A protein surface that mixes nonpolar and charged side chains poses a chemical problem: a binder must cover the greasy parts while compensating any polar group it strips of water. Here the surface is a mostly helical patch on a bacterial PIN domain-containing protein, and the binder is a nanobody. All structures and binding changes described are computed predictions, not observations.

Target sequence: MRILLDTHAFLWALMEPGQLSSRALGLLEDDSTEIMVSAASAWEIATKSRLGKLPGAKRVVADYPAALHGLGAMQLSITTEHALKAGMWPADHRDPFDRMLAAQSDWEKLPLVSCDPAMEQFDIEVIW

Starting nanobody: EVQLVESGGGLVQPGGSLRLSCAASGFGFLFSYMSWVRQAPGKGLEWVATITGVIQYTYYVDSVKGRFTISRDNAKKSLYLQMNSLRAEDTAVYYCARTARLLQYARNINYIDHRGQGTLVTVSS

Backbone model:
Amino acid sequence: MRILLDTHAFLWALMEPGQLSSRALGLLEDDSTEIMVSAASAWEIATKSRLGKLPGAKRVVADYPAALHGLGAMQLSITTEHALKAGMWPADHRDPFDRMLAAQSDWEKLPLVSCDPAMEQFDIEVIW
Amino acid sequence: EVQLVESGGGLVQPGGSLRLSCAASGFGFLFSYMSWVRQAPGKGLEWVATITGVIQYTYYVDSVKGRFTISRDNAKKSLYLQMNSLRAEDTAVYYCARTARLLQYARNINYIDHRGQGTLVTVSS
């Protein structure tokens, strides 16, 4: 099964797995699960860390490839198609990182692992 | 079946060093917070050190800071405690323990959900 982590689920897997639901943790512990992490999450983490909003994430920003490797996650690049979909989506949600994650989830057919109820505005499969 | 098997204990002189090992099996080691706890003769359990999972933060009881180093090898599902500058007060049975996945509980002895049989460390002349 291929899944996309939202940014909070990614950070929790790295640093506070007790915040993950039993279902999310079960997927991450299953060796057959292919874990995808978006470049949008890298952008969000770097931005919020620079702004002082994610002080615990400095190690993630300092060596992002090591964080991905430690989780066994693959990086999902952002394409023009993803960007156009995120920008044009008629949902009323304004967070550009969340819109990008939803667009990639839909375009790539990757269920999104997220506990954010705002993701229900998008026509995607959300797991929690 | 959760299994934690400690090794590396023994008799050592004050100022000496030992390296404890713990082999883990039967659970998702990568996302588990792991601790060393110890029990001195006639005393209760004392938390010694905790290490988190993927991004590895380490925490120590004040009495061992600078002398002990906790580490883990996630590929080998192994936990370690390097103990340097040992003192008589470090004499105890040392246990490898799985603990709560939240830091506010992970350093609290009451939230250990499994521990091994222990390995004896004796620091004596």

Numbering is sequential along each chain, not by antibody convention. Every mutation is in the nanobody, whose binding loops are CDR1, CDR2 and CDR3. Each design is compared with the parent sequence, the best so far, which changes only where stated.

## Design 1: Y33L

In CDR1, Y33 rests on target P17 and hydrogen-bonds to the M15 backbone. What does Y33L do?

Prediction: Predicted binding is essentially unchanged, and Y33 stays. L33 makes no lasting contact, and binder R101 loses target P17. The tyrosine's contacts seem dispensable in this setting.

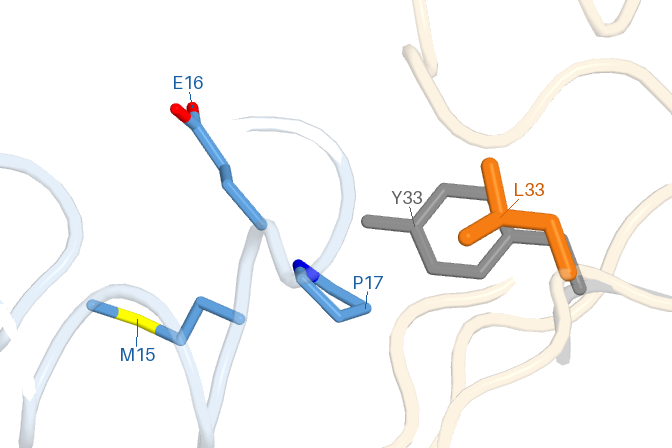
Y33L near target M15, E16 and P17, with the old side chain gray, the new one orange and target residues blue. The close-ups each come from a single predicted structure, whose polar contacts are dashed; the text counts only contacts that most of the models share.

## Design 2: L30Y and V54L

L30 in CDR1 grazes target G70, while V54 in CDR2 lies against L14, G70 and L71. How do L30Y and V54L fare together?

Prediction: The modelled interface deteriorates sharply, with no reliable placement of the nanobody. Larger side chains may crowd the area, but neither can be blamed alone.

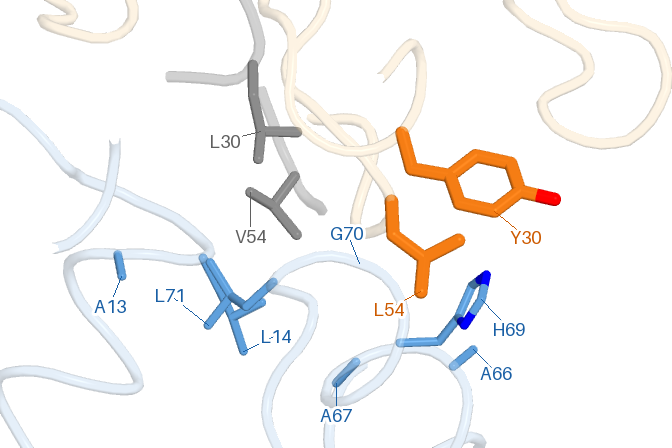
L30Y and V54L near target L14, G70 and L71.

## Design 3: R101Y

R101 in CDR3 touches target P17, G18 and L25. What follows from R101Y?

Prediction: The mutation is predicted to boost binding and joins the parent sequence. Y101 keeps the G18 and L25 contacts, and this uncharged patch may accept a neutral ring more readily than arginine.

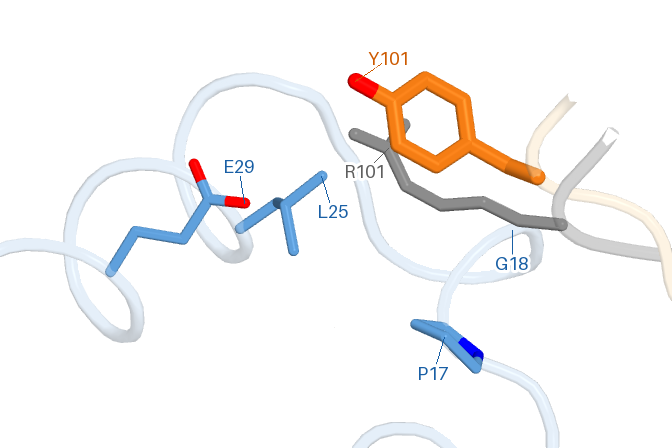
R101Y near target P17, G18 and L25.

## Design 4: F31N

F31 in CDR1 sits among target A13, P17, L25, L28, E29 and L71. What happens with F31N?

Prediction: Predicted binding is greatly reduced, and no dependable binding geometry emerges. A small polar amide probably cannot replace the ring in these largely nonpolar surroundings.

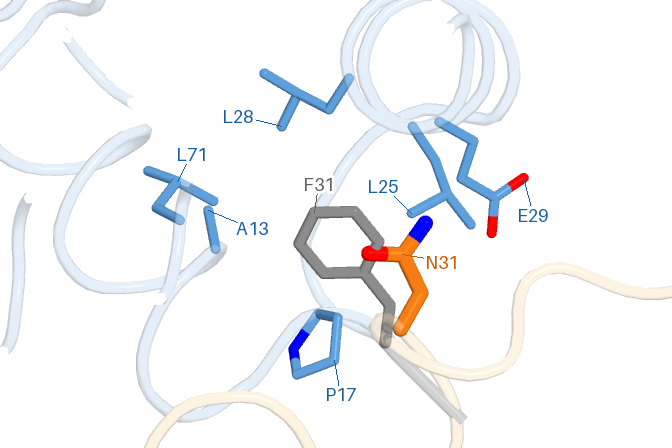
F31N laid onto the parent's pose, near target A13, P17, L25, L28 and L71.

## Design 5: G28Q and Y33H

G28 in CDR1 brushes target E29, and binder Y33 contacts M15 and P17. What do G28Q and Y33H do?

Prediction: The pair is expected to hurt badly. No trustworthy complex results, so contacts cannot show which mutation is responsible.

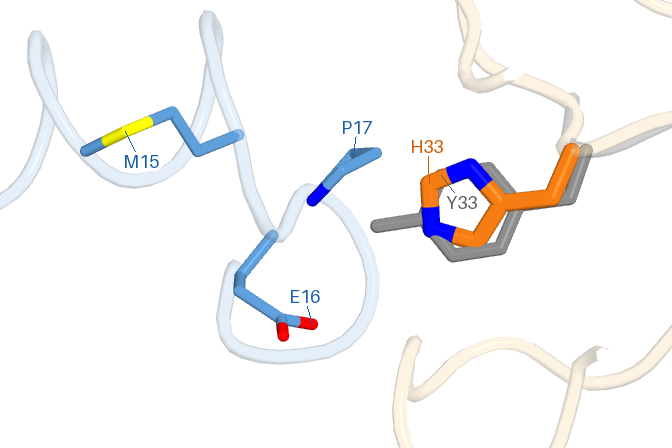
Y33H near target M15, E16 and P17.

## Design 6: Y33I and Y101N

Y33 meets target M15 and P17, while Y101 covers target G18 and L25. How does combining Y33I and Y101N turn out?

Prediction: The modelled interface deteriorates. I33 loses steady contact, which may outweigh new hydrogen bonds from N101 and binder Y57 to the backbones of target G18 and G56, respectively.

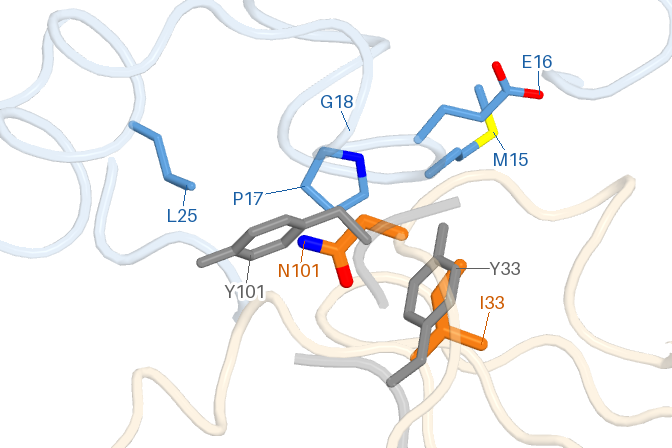
Y33I and Y101N near target M15, P17, G18 and L25.

## Design 7: Y57E

Y57 in CDR2 leans on target R59. What is the effect of Y57E?

Prediction: Predicted binding is about the same, so Y57 remains. E57 forms a salt bridge with R59, but binder I55 and Q56 lose backbone hydrogen bonds to target L14 and R59, perhaps cancelling the gain.

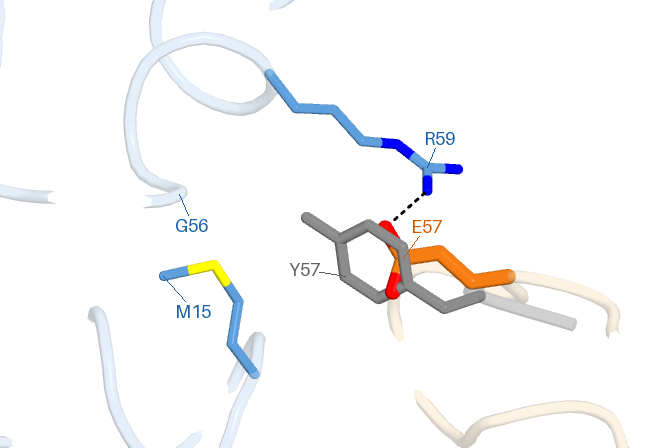
Y57E near target M15, G56 and R59.

## Design 8: Y33I

Y33 still engages target M15 and P17. What does Y33I do alone?

Prediction: It is predicted to diminish binding. I33 holds neither contact, yet the same loss is tolerated with leucine in design 1. Isoleucine's branching near the backbone, or the different parent sequence, may matter.

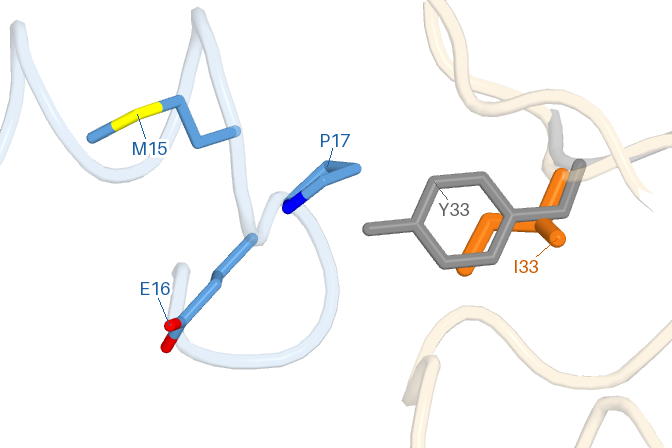
Y33I near target M15, E16 and P17.

## Design 9: N108D

N108 in CDR3 has no persistent contact with the target. Does N108D make a difference?

Prediction: The swap leaves predicted binding roughly unchanged and is not kept. D108 also stays off the target, which probably explains the indifference.

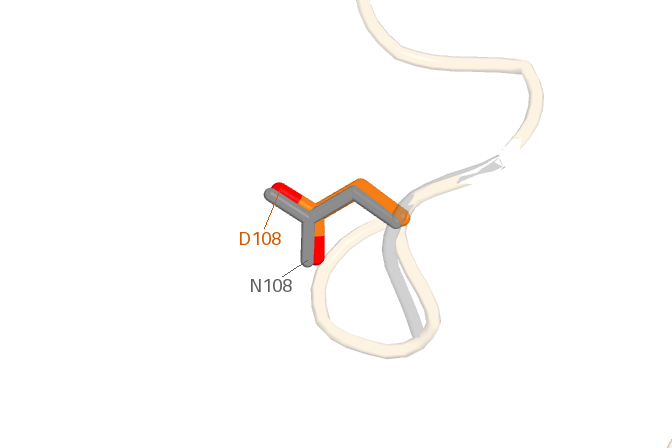
N108D, with no target residue close enough to draw.

## Design 10: G28Y

G28 only skims target E29. How does G28Y fare?

Prediction: This mutation is expected to hurt. Y28 settles against E29 and binder Y57 gains a hydrogen bond to target G56, so contacts do not explain the loss. The loop may need glycine's flexibility.

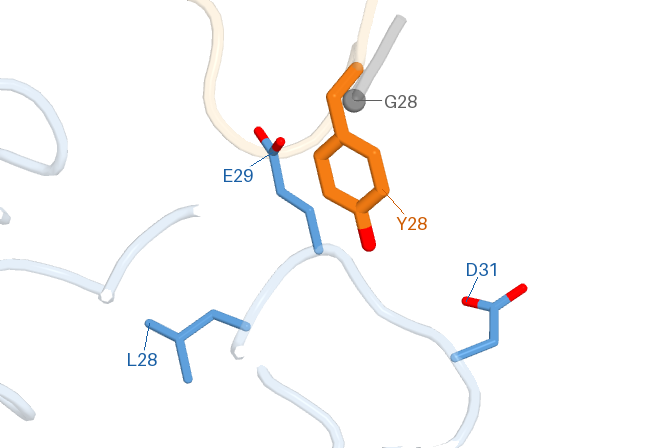
G28Y near target L28, E29 and D31.

## Design 11: Y33F and Y101G

Y33 bonds to the target's M15 backbone and touches P17, while Y101 lies on target G18 and L25. What comes of Y33F with Y101G?

Prediction: The modelled interface improves greatly, and both enter the parent sequence. F33 keeps P17 without the hydrogen bond, and G101 bonds backbone to backbone with G18. Binder L102 gains contact with target Q19, and binder L103 touches and hydrogen-bonds to target E16. Glycine may let CDR3 settle closer, though neither mutation's share is isolated.

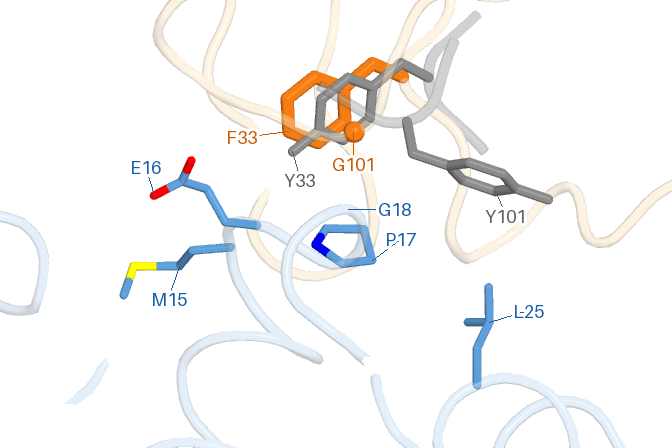
Y33F and Y101G near target M15, E16, P17, G18 and L25.

## Design 12: I55H

I55 in CDR2 nestles against target L14, M15, R59 and A67, sharing a backbone hydrogen bond with L14. What does I55H do?

Prediction: Predicted binding is severely reduced, and the nanobody finds no convincing position. A flat, polar ring probably suits this mostly aliphatic spot poorly.

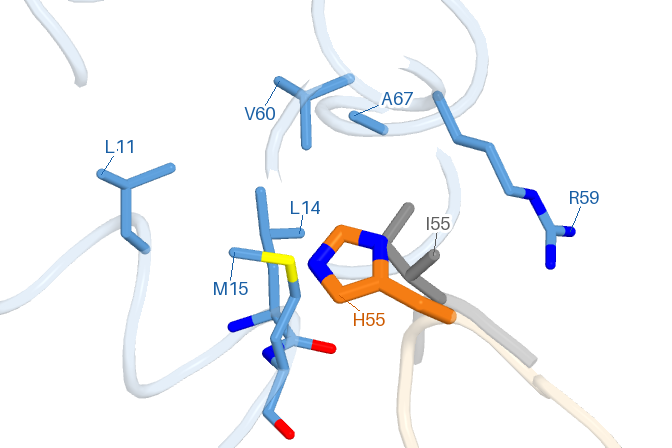
I55H laid onto the parent's pose, near target L14, M15, R59 and A67.

## Design 13: Y57G and L103Q

Y57 now contacts target M15, R59 and the G56 backbone, while L103 in CDR3 engages target E16. What happens with Y57G and L103Q?

Prediction: Together they are predicted to diminish binding substantially. Neither new residue holds on to the target, suggesting lost support in both loops.

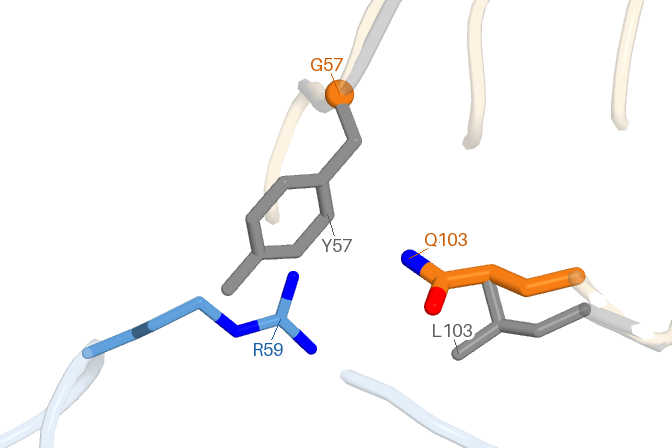
Y57G and L103Q, with the old binder laid onto the new pose and target R59 drawn.

## Design 14: Y57D

With Y57 still against target M15, G56 and R59, how does Y57D fare?

Prediction: It is expected to help, and D57 joins the parent sequence. Its salt bridge with R59 apparently outweighs the backbone hydrogen bonds lost by binder I55 and Q56. Glutamate makes a similar trade without benefit in design 7, so the shorter side chain or the newer parent may account for the difference.

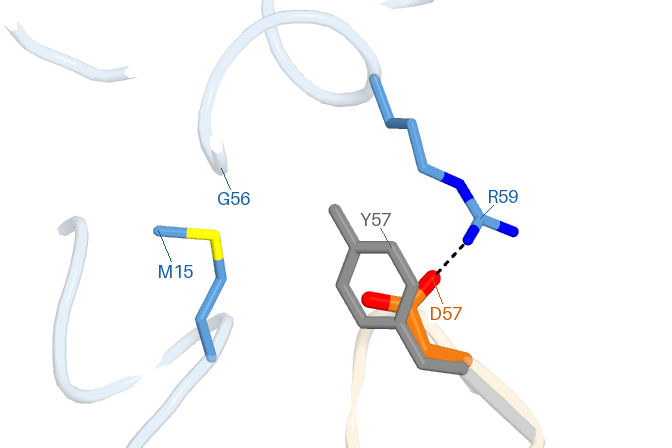
Y57D near target M15, G56 and R59.

## Design 15: G101E

G101 shares a backbone hydrogen bond with target G18. What follows from G101E?

Prediction: Predicted binding is reduced, although E101 keeps that bond and adds contact with target P17. Its charge or restricted backbone freedom may cost more than the contact returns.

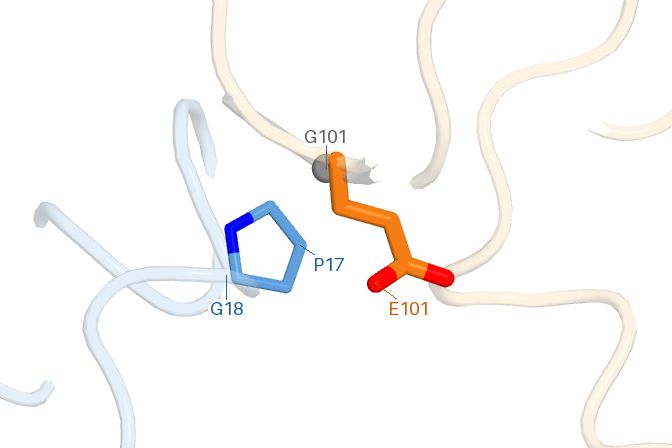
G101E near target P17 and G18.

## Design 16: F33K

F33 rests against target P17. What is the effect of F33K?

Prediction: The modelled interface deteriorates markedly. K33 makes no stable contact, binder G101 and L102 lose their hold on target G18, and binder L103 stops packing against target E16. Replacing the ring with a charge seems to unsettle CDR3 too.

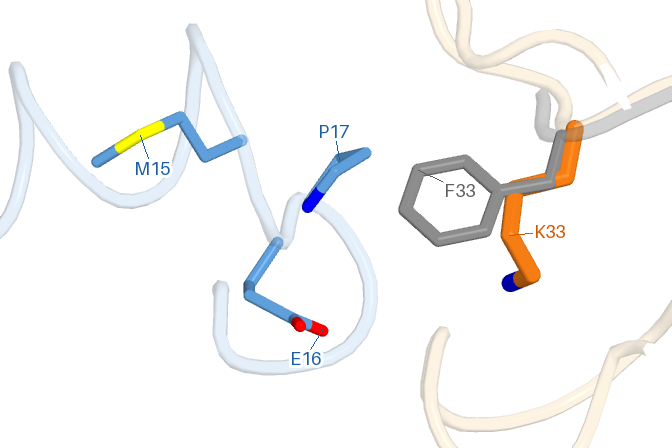
F33K near target M15, E16 and P17.

## Design 17: F31K

F31 touches target E29 as well as A13, P17, L25, L28 and L71. How does F31K turn out?

Prediction: Lysine is expected to hurt severely, leaving no credible docked arrangement. Any attraction to E29 probably cannot repay burying a charge among leucines.

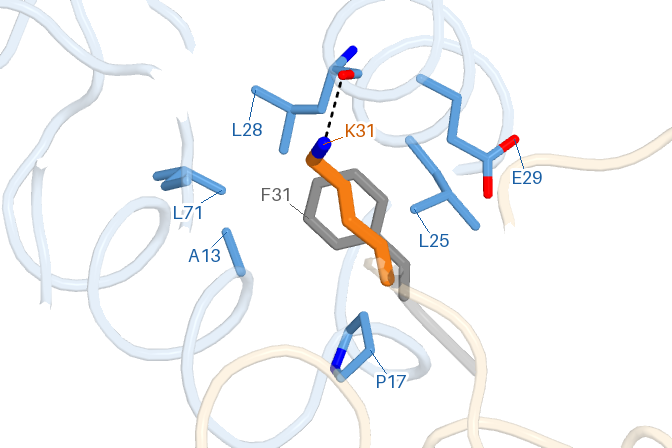
F31K near target A13, P17, L25, L28, E29 and L71.

## Design 18: G101L

G101 meets target G18 through its backbone. What does G101L do?

Prediction: Leucine is predicted to diminish binding. L101 keeps the hydrogen bond and presses on target P17 and G18, but binder L103 loses its packing with target E16. Since glutamate also falls short, having a side chain may itself disturb the loop.

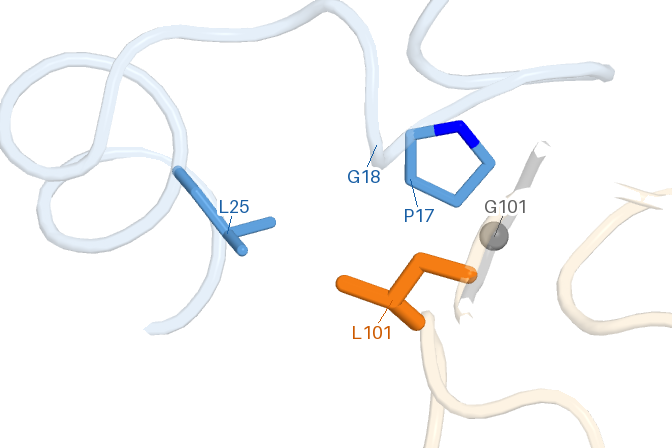
G101L near target P17, G18 and L25.

## What the target wants

The best overall is design 14, carrying Y33F, Y57D and R101G relative to the start. Its predicted binding is greatly improved, and its interface is modelled with confidence.

Final nanobody: EVQLVESGGGLVQPGGSLRLSCAASGFGFLFSFMSWVRQAPGKGLEWVATITGVIQDTYYVDSVKGRFTISRDNAKKSLYLQMNSLRAEDTAVYYCARTAGLLQYARNINYIDHRGQGTLVTVSS

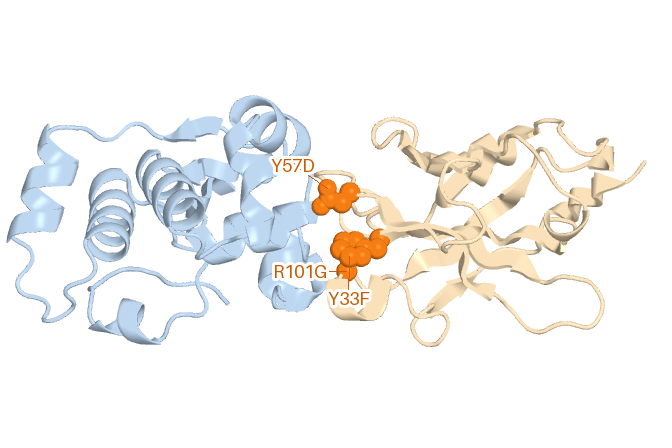
The final complex, with the target pale blue, the binder pale orange and side chains that differ from the start as orange spheres.

The predictions favor a nonpolar core: aromatic F31 among target L25, L28 and L71, F33 on target P17, and aliphatic V54 and I55 around target L14. They also favor a short acidic side chain at binder position 57, paired with target R59. In CDR3, they prefer G101 bonded to the target's G18 backbone, with L102 and L103 reaching target Q19 and E16.

They disfavor polar or charged replacements at binder positions 31 and 55, lysine or isoleucine at 33, tyrosine at 28, and glutamate or leucine in place of G101. Extra contacts alone do not ensure better predicted binding, particularly when they cost a loop its glycine.